Mutating a minibinder against ribose-5-phosphate isomerase B

The target is bacterial ribose-5-phosphate isomerase B: MKIVLASDEYYPVHQDIIIQILHTLGHQVDLFGACASHREEPWVEVADKAAQSIINGSCDEGIFLCWTGTGISIAANKIPGIRAALCTTSETARGARLWNHANVLALSNQLMTRKLAEEILHAWFEPYNHEKGLKGVQSLIELDNRFRKIPAQTFS

The starting design is a 67-residue minibinder: MADIDDLPFEETRRIPRFRPPRSLVARFVAAGSAGLSEAEKDAFDEAVLQYAYAHHRDRRRQGRRPH

The predicted pose of the binder on its target:
Amino acid sequence: MKIVLASDEYYPVHQDIIIQILHTLGHQVDLFGACASHREEPWVEVADKAAQSIINGSCDEGIFLCWTGTGISIAANKIPGIRAALCTTSETARGARLWNHANVLALSNQLMTRKLAEEILHAWFEPYNHEKGLKGVQSLIELDNRFRKIPAQTFS
Amino acid sequence: MADIDDLPFEETRRIPRFRPPRSLVARFVAAGSAGLSEAEKDAFDEAVLQYAYAHHRDRRRQGRRPH
Repeated sequence: MKIVLASDEYYPVHQDIIIQILHTLGHQVDLFGACASHREEPWVEVADKAAQSIINGSCDEGIFLCWTGTGISIAANKIPGIRAALCTTSETARGARLWNHANVLALSNQLMTRKLAEEILHAWFEPYNHEKGLKGVQSLIELDNRFRKIPAQTFS
Repeated sequence: MADIDDLPFEETRRIPRFRPPRSLVARFVAAGSAGLSEAEKDAFDEAVLQYAYAHHRDRRRQGRRPH
């Protein structure tokens, strides 16, 4: 697959670890945010631009990092068609795929190691039975569609 | 890999920023974990954690808040 890798801060060793593992798993990598610029970038803009590469079909899935992983996952989930999951364990990564059909893996730069990246990324890309999460994901899509039809309110 | 507590520290500005050794990074990039011993894997993981924490601490001194 073609994976967009994005972070709001540049951590060259974290990036090298993730890229090596993705290449070993047979994936191609596109770099966004600080991963591409090598400069700090606003986390909401990073999530926005990286997620657009998934929505427009240039990339299949994403791996988004910030310090805690929480901010970038929250921002990504504001974008229609994105299901971002912050994972700190391989078991959470399996569950995010099996039950939630997550298409963006959020990771914490604070917790990153070679070992953690290997465990999470291998689990994230394991084959899984898509039927297990189908009803839950369809319900989530319907919820999201309902709320996006509400007109934006103007504040004064 | 030497423990940072075992190093002679004459001046705080001479304390090296904790970084994974370049040879370990290069070997991992070339061949993944298969090219590392168990001791080297453990040292690599510890170095990566310490590097991220040191980099984050330096950015907080510049007023940057984590997300």

The binder's two helices cover a hydrophobic patch around target V13 and I17, bordered by the charged D16, R114, K115 and E118. The end of its second helix and its tail reach target Y11, W43, W67 and the acidic E9 and E40. All structures and outcomes here are computed, not measured.

Step 1 makes three mutations in the binder: F28→Q, V48→N and H67→Y. F28, in the first helix, touches target I17, Q20, I21 and R114. V48, in the second, meets target I17, and the terminal H67 hydrogen-bonds to target W43, W67 and T68. The variant ranks far lower than the start. It cannot be placed reliably on the target, so no contacts explain the result.

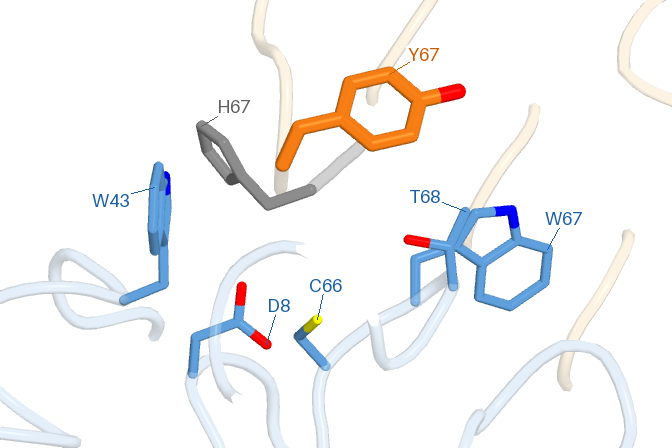
H67→Y near target W43, W67 and T68, with the old side chain gray, the new one orange and target residues blue. Here and below, any dashes link polar atoms that lie close in one sampled model; the text follows the consensus of the predictions, so the two can differ.

Step 2 combines P20→R, K41→I and Y51→L. Loop residue P20 rests on target V13, while K41 and Y51 in the second helix touch target R114 and P12, respectively. The design scores below the start. I41 still meets R114, but R20 has no stable partner and L51 only grazes target V13. Reduced packing may contribute, though no single mutation can be blamed.

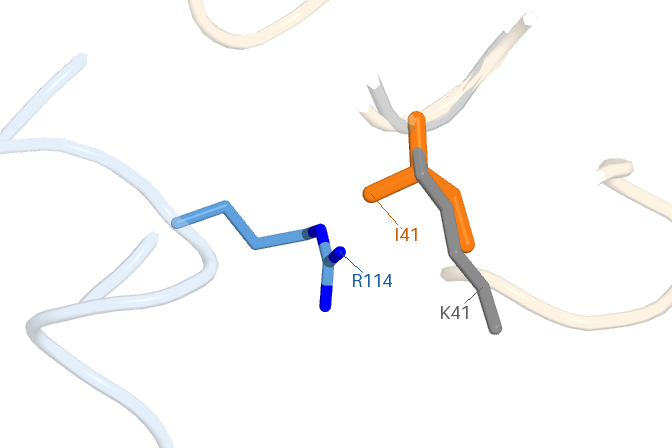
K41→I beside target R114.

Step 3 tries R64→F in the tail, where the arginine forms a salt bridge with target E40. The modelled interface improves, and this becomes the running best. F64 lies against E40, perhaps because a ring covering the glutamate's carbon atoms is worth more here than an ion pair competing with water.

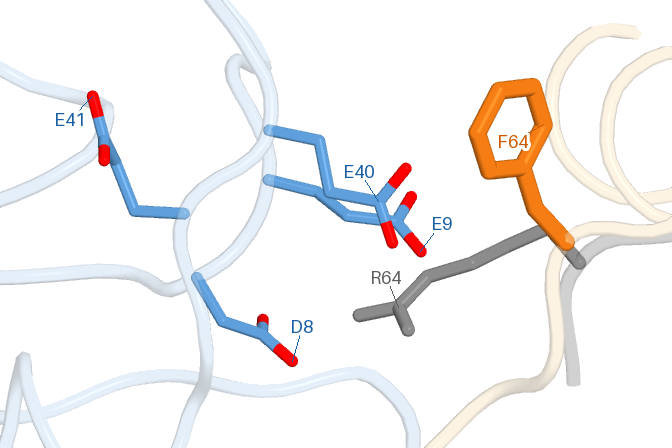
R64→F with target D8, E9, E40 and E41.

Step 4 applies S33→R to the loop between the helices, where serine hydrogen-bonds to target R114 and E118. The variant scores far below the running best and has no dependable bound arrangement. A long, positive side chain probably fits poorly beside R114, where a small hydroxyl sat.

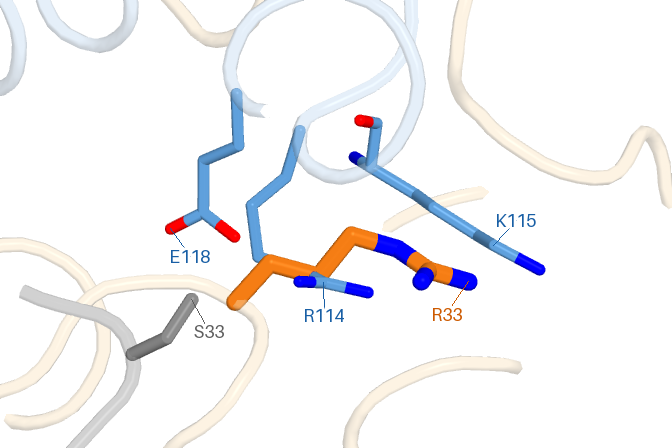
S33→R near target R114, K115 and E118, with the variant overlaid on the earlier design's pose.

Step 5 brings D5→W, V25→I and G32→N. D5 has no lasting target contact, V25 in the first helix touches target V13, and loop residue G32 brushes target Q20. By the score, the result is far inferior. W5 stays unengaged and I25 keeps V13. N32 now meets target R114 and hydrogen-bonds to E118, while binder S33 loses its bonds to both. That exchange may be costly, but it is not tested alone.

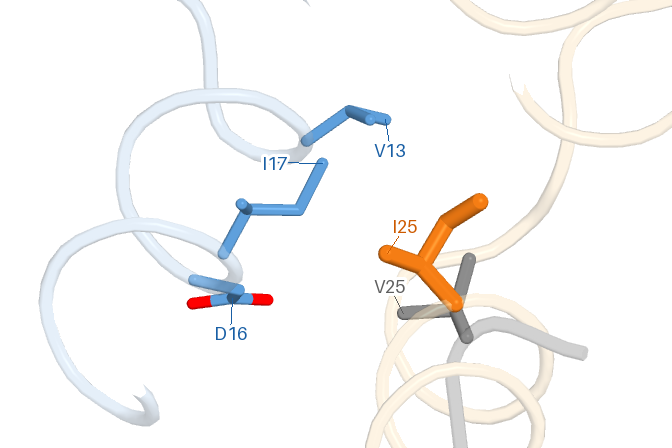
V25→I with target V13, D16 and I17.

Step 6 is F44→E, at a second-helix position whose ring lies against target V13, I17 and R114. The modelled interface deteriorates sharply. E44 forms a salt bridge with R114 but leaves V13 and I17, and binder F28 also loses target I17 and Q20. The ion pair apparently cannot replace a cover over the hydrophobic patch.

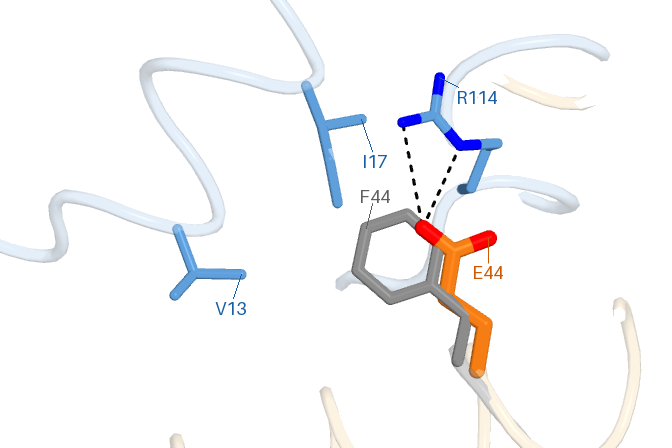
F44→E with target V13, I17 and R114.

Step 7 makes P66→K in the tail, where proline rests against target W67. This is predicted to impair binding. K66 finds no regular partner, binder F64 leaves target E40, and binder H67 loses its backbone bonds to target T68. Proline's rigidity probably helps hold the whole tail in place.

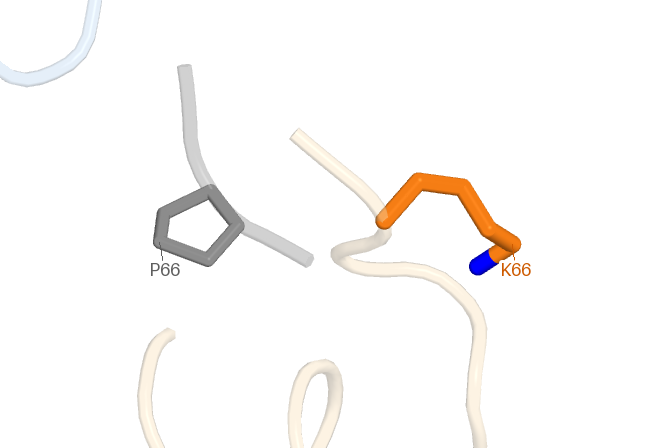
P66→K, with the old binder overlaid on the new pose.

Step 8 tests P20→F, replacing the loop proline that touches target V13. The ranking is essentially unchanged, and the mutation is not kept. F20 makes no persistent contact, which suggests that this loop's touch on V13 matters little.

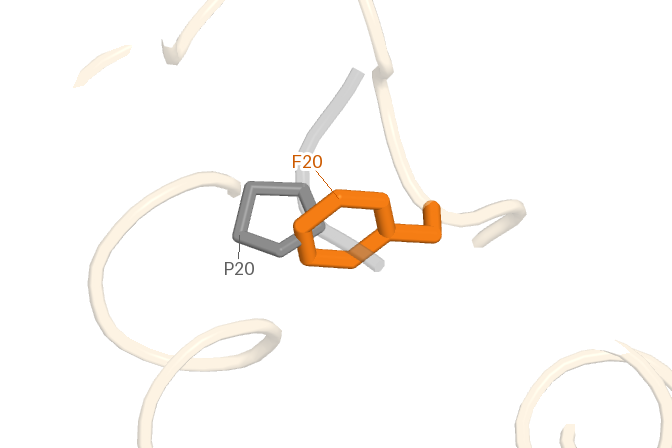
P20→F, with the previous binder superimposed on the new pose.

Step 9 lengthens a second-helix side chain by one carbon with D45→E. The aspartate touches target T113, forms a salt bridge with R114 and hydrogen-bonds to the backbone of R114 and K115. The variant ranks far lower. E45 keeps those polar interactions, but its packing shifts from T113 to K115, and binder F44 loses target V13. These modest changes hardly explain so large a drop, although the extra length may displace the helix.

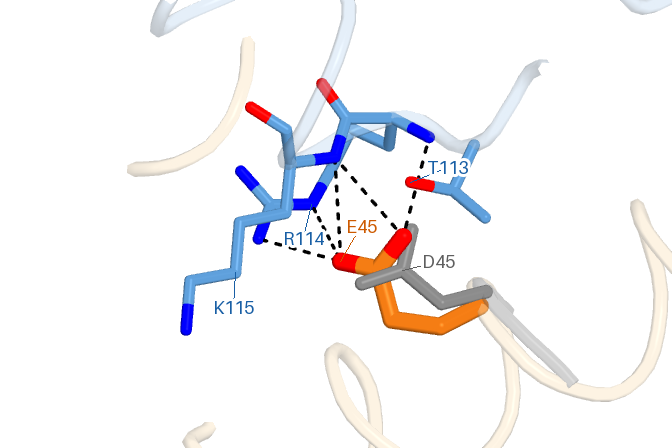
D45→E with target T113, R114 and K115.

Step 10 introduces K41→W, where the lysine lies alongside target R114. The design falls far below the running best in score. W41 still touches R114, but binder S33 loses its hydrogen bond to that residue, and binder P20 and V29 lose target V13 and D16, respectively. Binder V48 and Y51 pick up V13, so the bulky ring seems to shift how the binder sits.

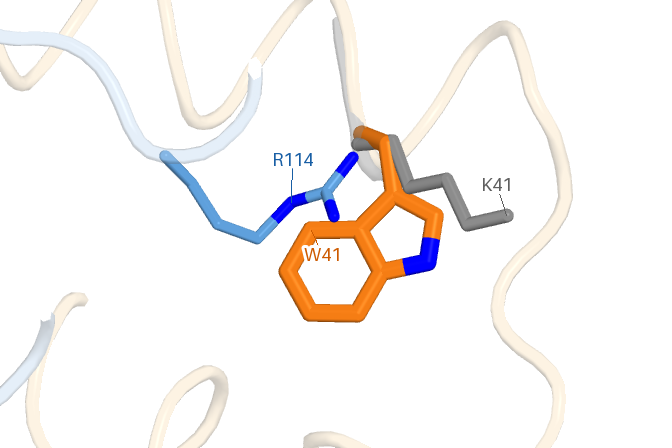
K41→W beside target R114.

Step 11 joins F28→Y, V29→K and R57→L. In the first helix, F28 touches target I17, Q20, I21 and R114, and V29 touches target D16. R57, in the second, has no consistent partner. The variant ranks higher, and all three mutations join F64 in the running best. Y28 gives up I21 but keeps its other packing and hydrogen-bonds to target E118. K29 adds a salt bridge with D16, while L57 stays unengaged. The new polar pairings at the patch's rim are a plausible cause, though their effects are not separated.

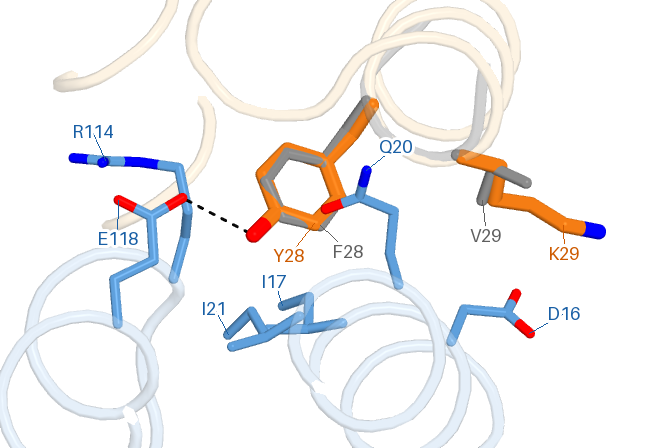
F28→Y and V29→K with target D16, I17, Q20, I21, R114 and E118.

Step 12 makes R59→E late in the second helix, where arginine forms a salt bridge with target E40. The mutation is predicted to impair binding severely. E59 puts a negative charge close to target E9 and E40, so repulsion probably replaces attraction.

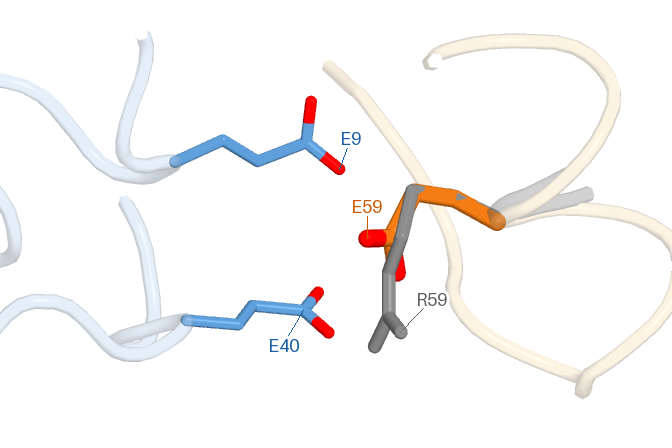
R59→E with target E9 and E40.

Step 13 combines F44→L with two reversions, K29→V and F64→R. F44 covers target V13, I17 and R114, K29 pairs with target D16, and F64 rests on target E40. The modelled interface deteriorates greatly. L44 reaches only R114, V29 touches D16 without a salt bridge, and R64 regains its bridge to E40. Position 44 lets go of V13 and I17 as it did in step 6, making it a suspect, but the reversions may share the cost.

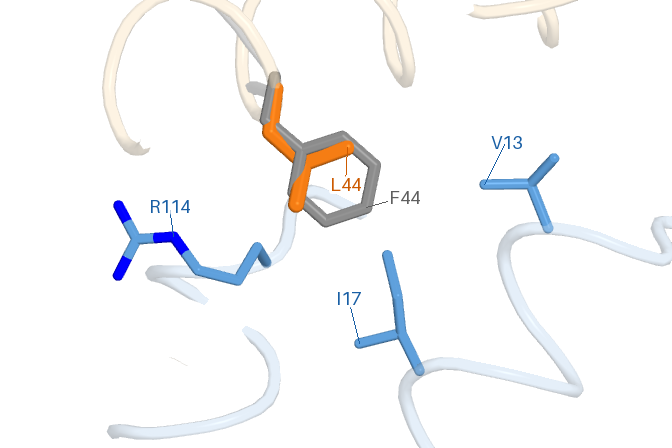
F44→L with target V13, I17 and R114.

Step 14 takes F64→R alone, removing the ring from target E40. The design is inferior by the score, though less so than in step 13. R64 both touches E40 and forms a salt bridge with it, and binder R59 gains a bridge to target E9. The contacts do not explain the decline, but it agrees with step 3 in favoring phenylalanine.

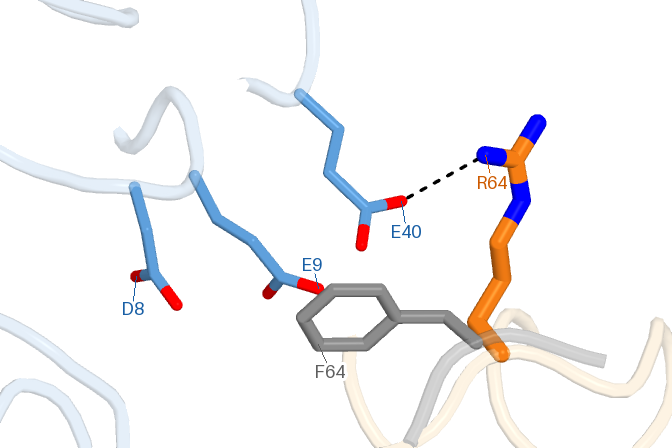
F64→R with target D8, E9 and E40.

Step 15 tries Y53→W in the second helix, where tyrosine only skims target W67. It scores about level with the running best and is not carried forward. W53 settles against target W67 and Q110, so added contact here evidently brings no net gain.

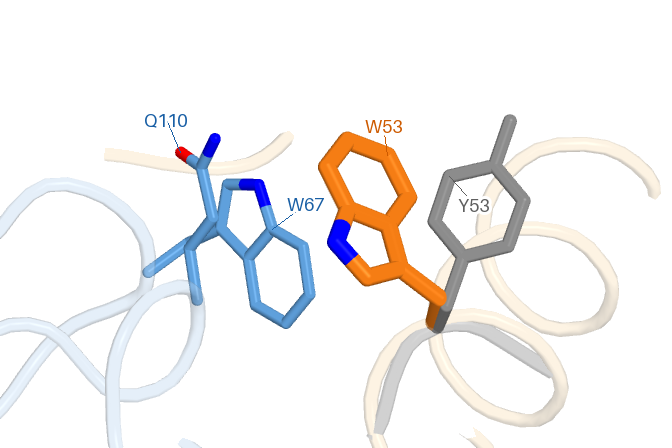
Y53→W with target W67 and Q110.

Step 16 makes R13→Q, H55→Y and H67→S. Loop residue R13 has no stable contact, H55 in the second helix touches target Y11, and H67 lies against target W43 and C66 while hydrogen-bonding to W43 and T68. The variant ranks lower. Q13 stays free and Y55 keeps Y11. S67 retains the packing and T68 bonds and adds bonds to target D8 and W67, but loses the one to W43. Binder A52 also leaves target W67. Either loss might matter, and the mutations cannot be judged separately.

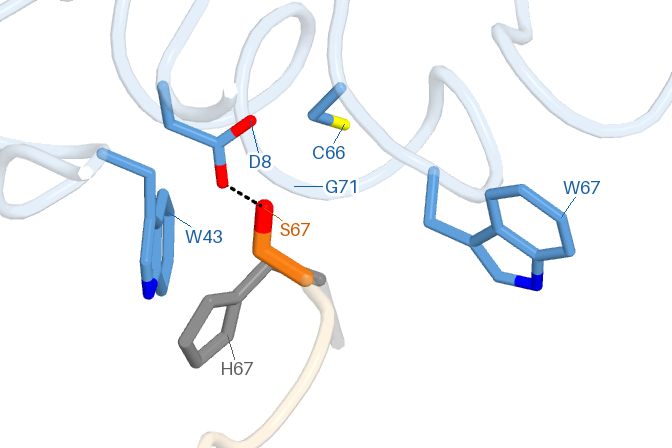
H67→S with target D8, W43, C66, W67 and G71.

The best design overall comes from step 11, carries F28→Y, V29→K, R57→L and R64→F, and ranks far higher than the start: MADIDDLPFEETRRIPRFRPPRSLVARYKAAGSAGLSEAEKDAFDEAVLQYAYAHHLDRRRQGFRPH

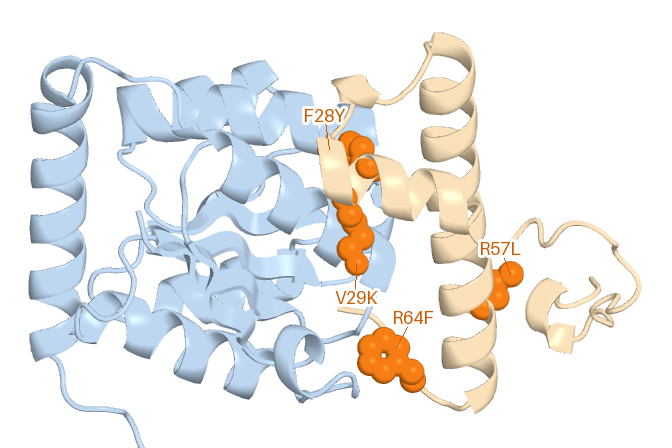
The final complex, with the target pale blue, the binder pale orange and side chains that differ from the start as orange spheres.

The predictions favor a binder that covers target V13 and I17 with nonpolar surface, notably the ring of F44, supported by V25, Y28 and V48. At the rim, they favor a small hydrogen-bonding S33 and a short, acidic D45 beside target R114, with lysine at binder position 41. Binder Y28 and K29, favored as part of a group, complement target E118 and D16. Near target E40, the preference is for a positive R59 and an aromatic F64, followed by P66 and H67 holding the tail against target W67, W43 and T68.

The predictions disfavor bulk at binder positions 33 and 41, extra length at 45, acids at 44 and 59, and lysine in place of the tail proline. An added salt bridge or a larger contact surface does not by itself improve predicted binding.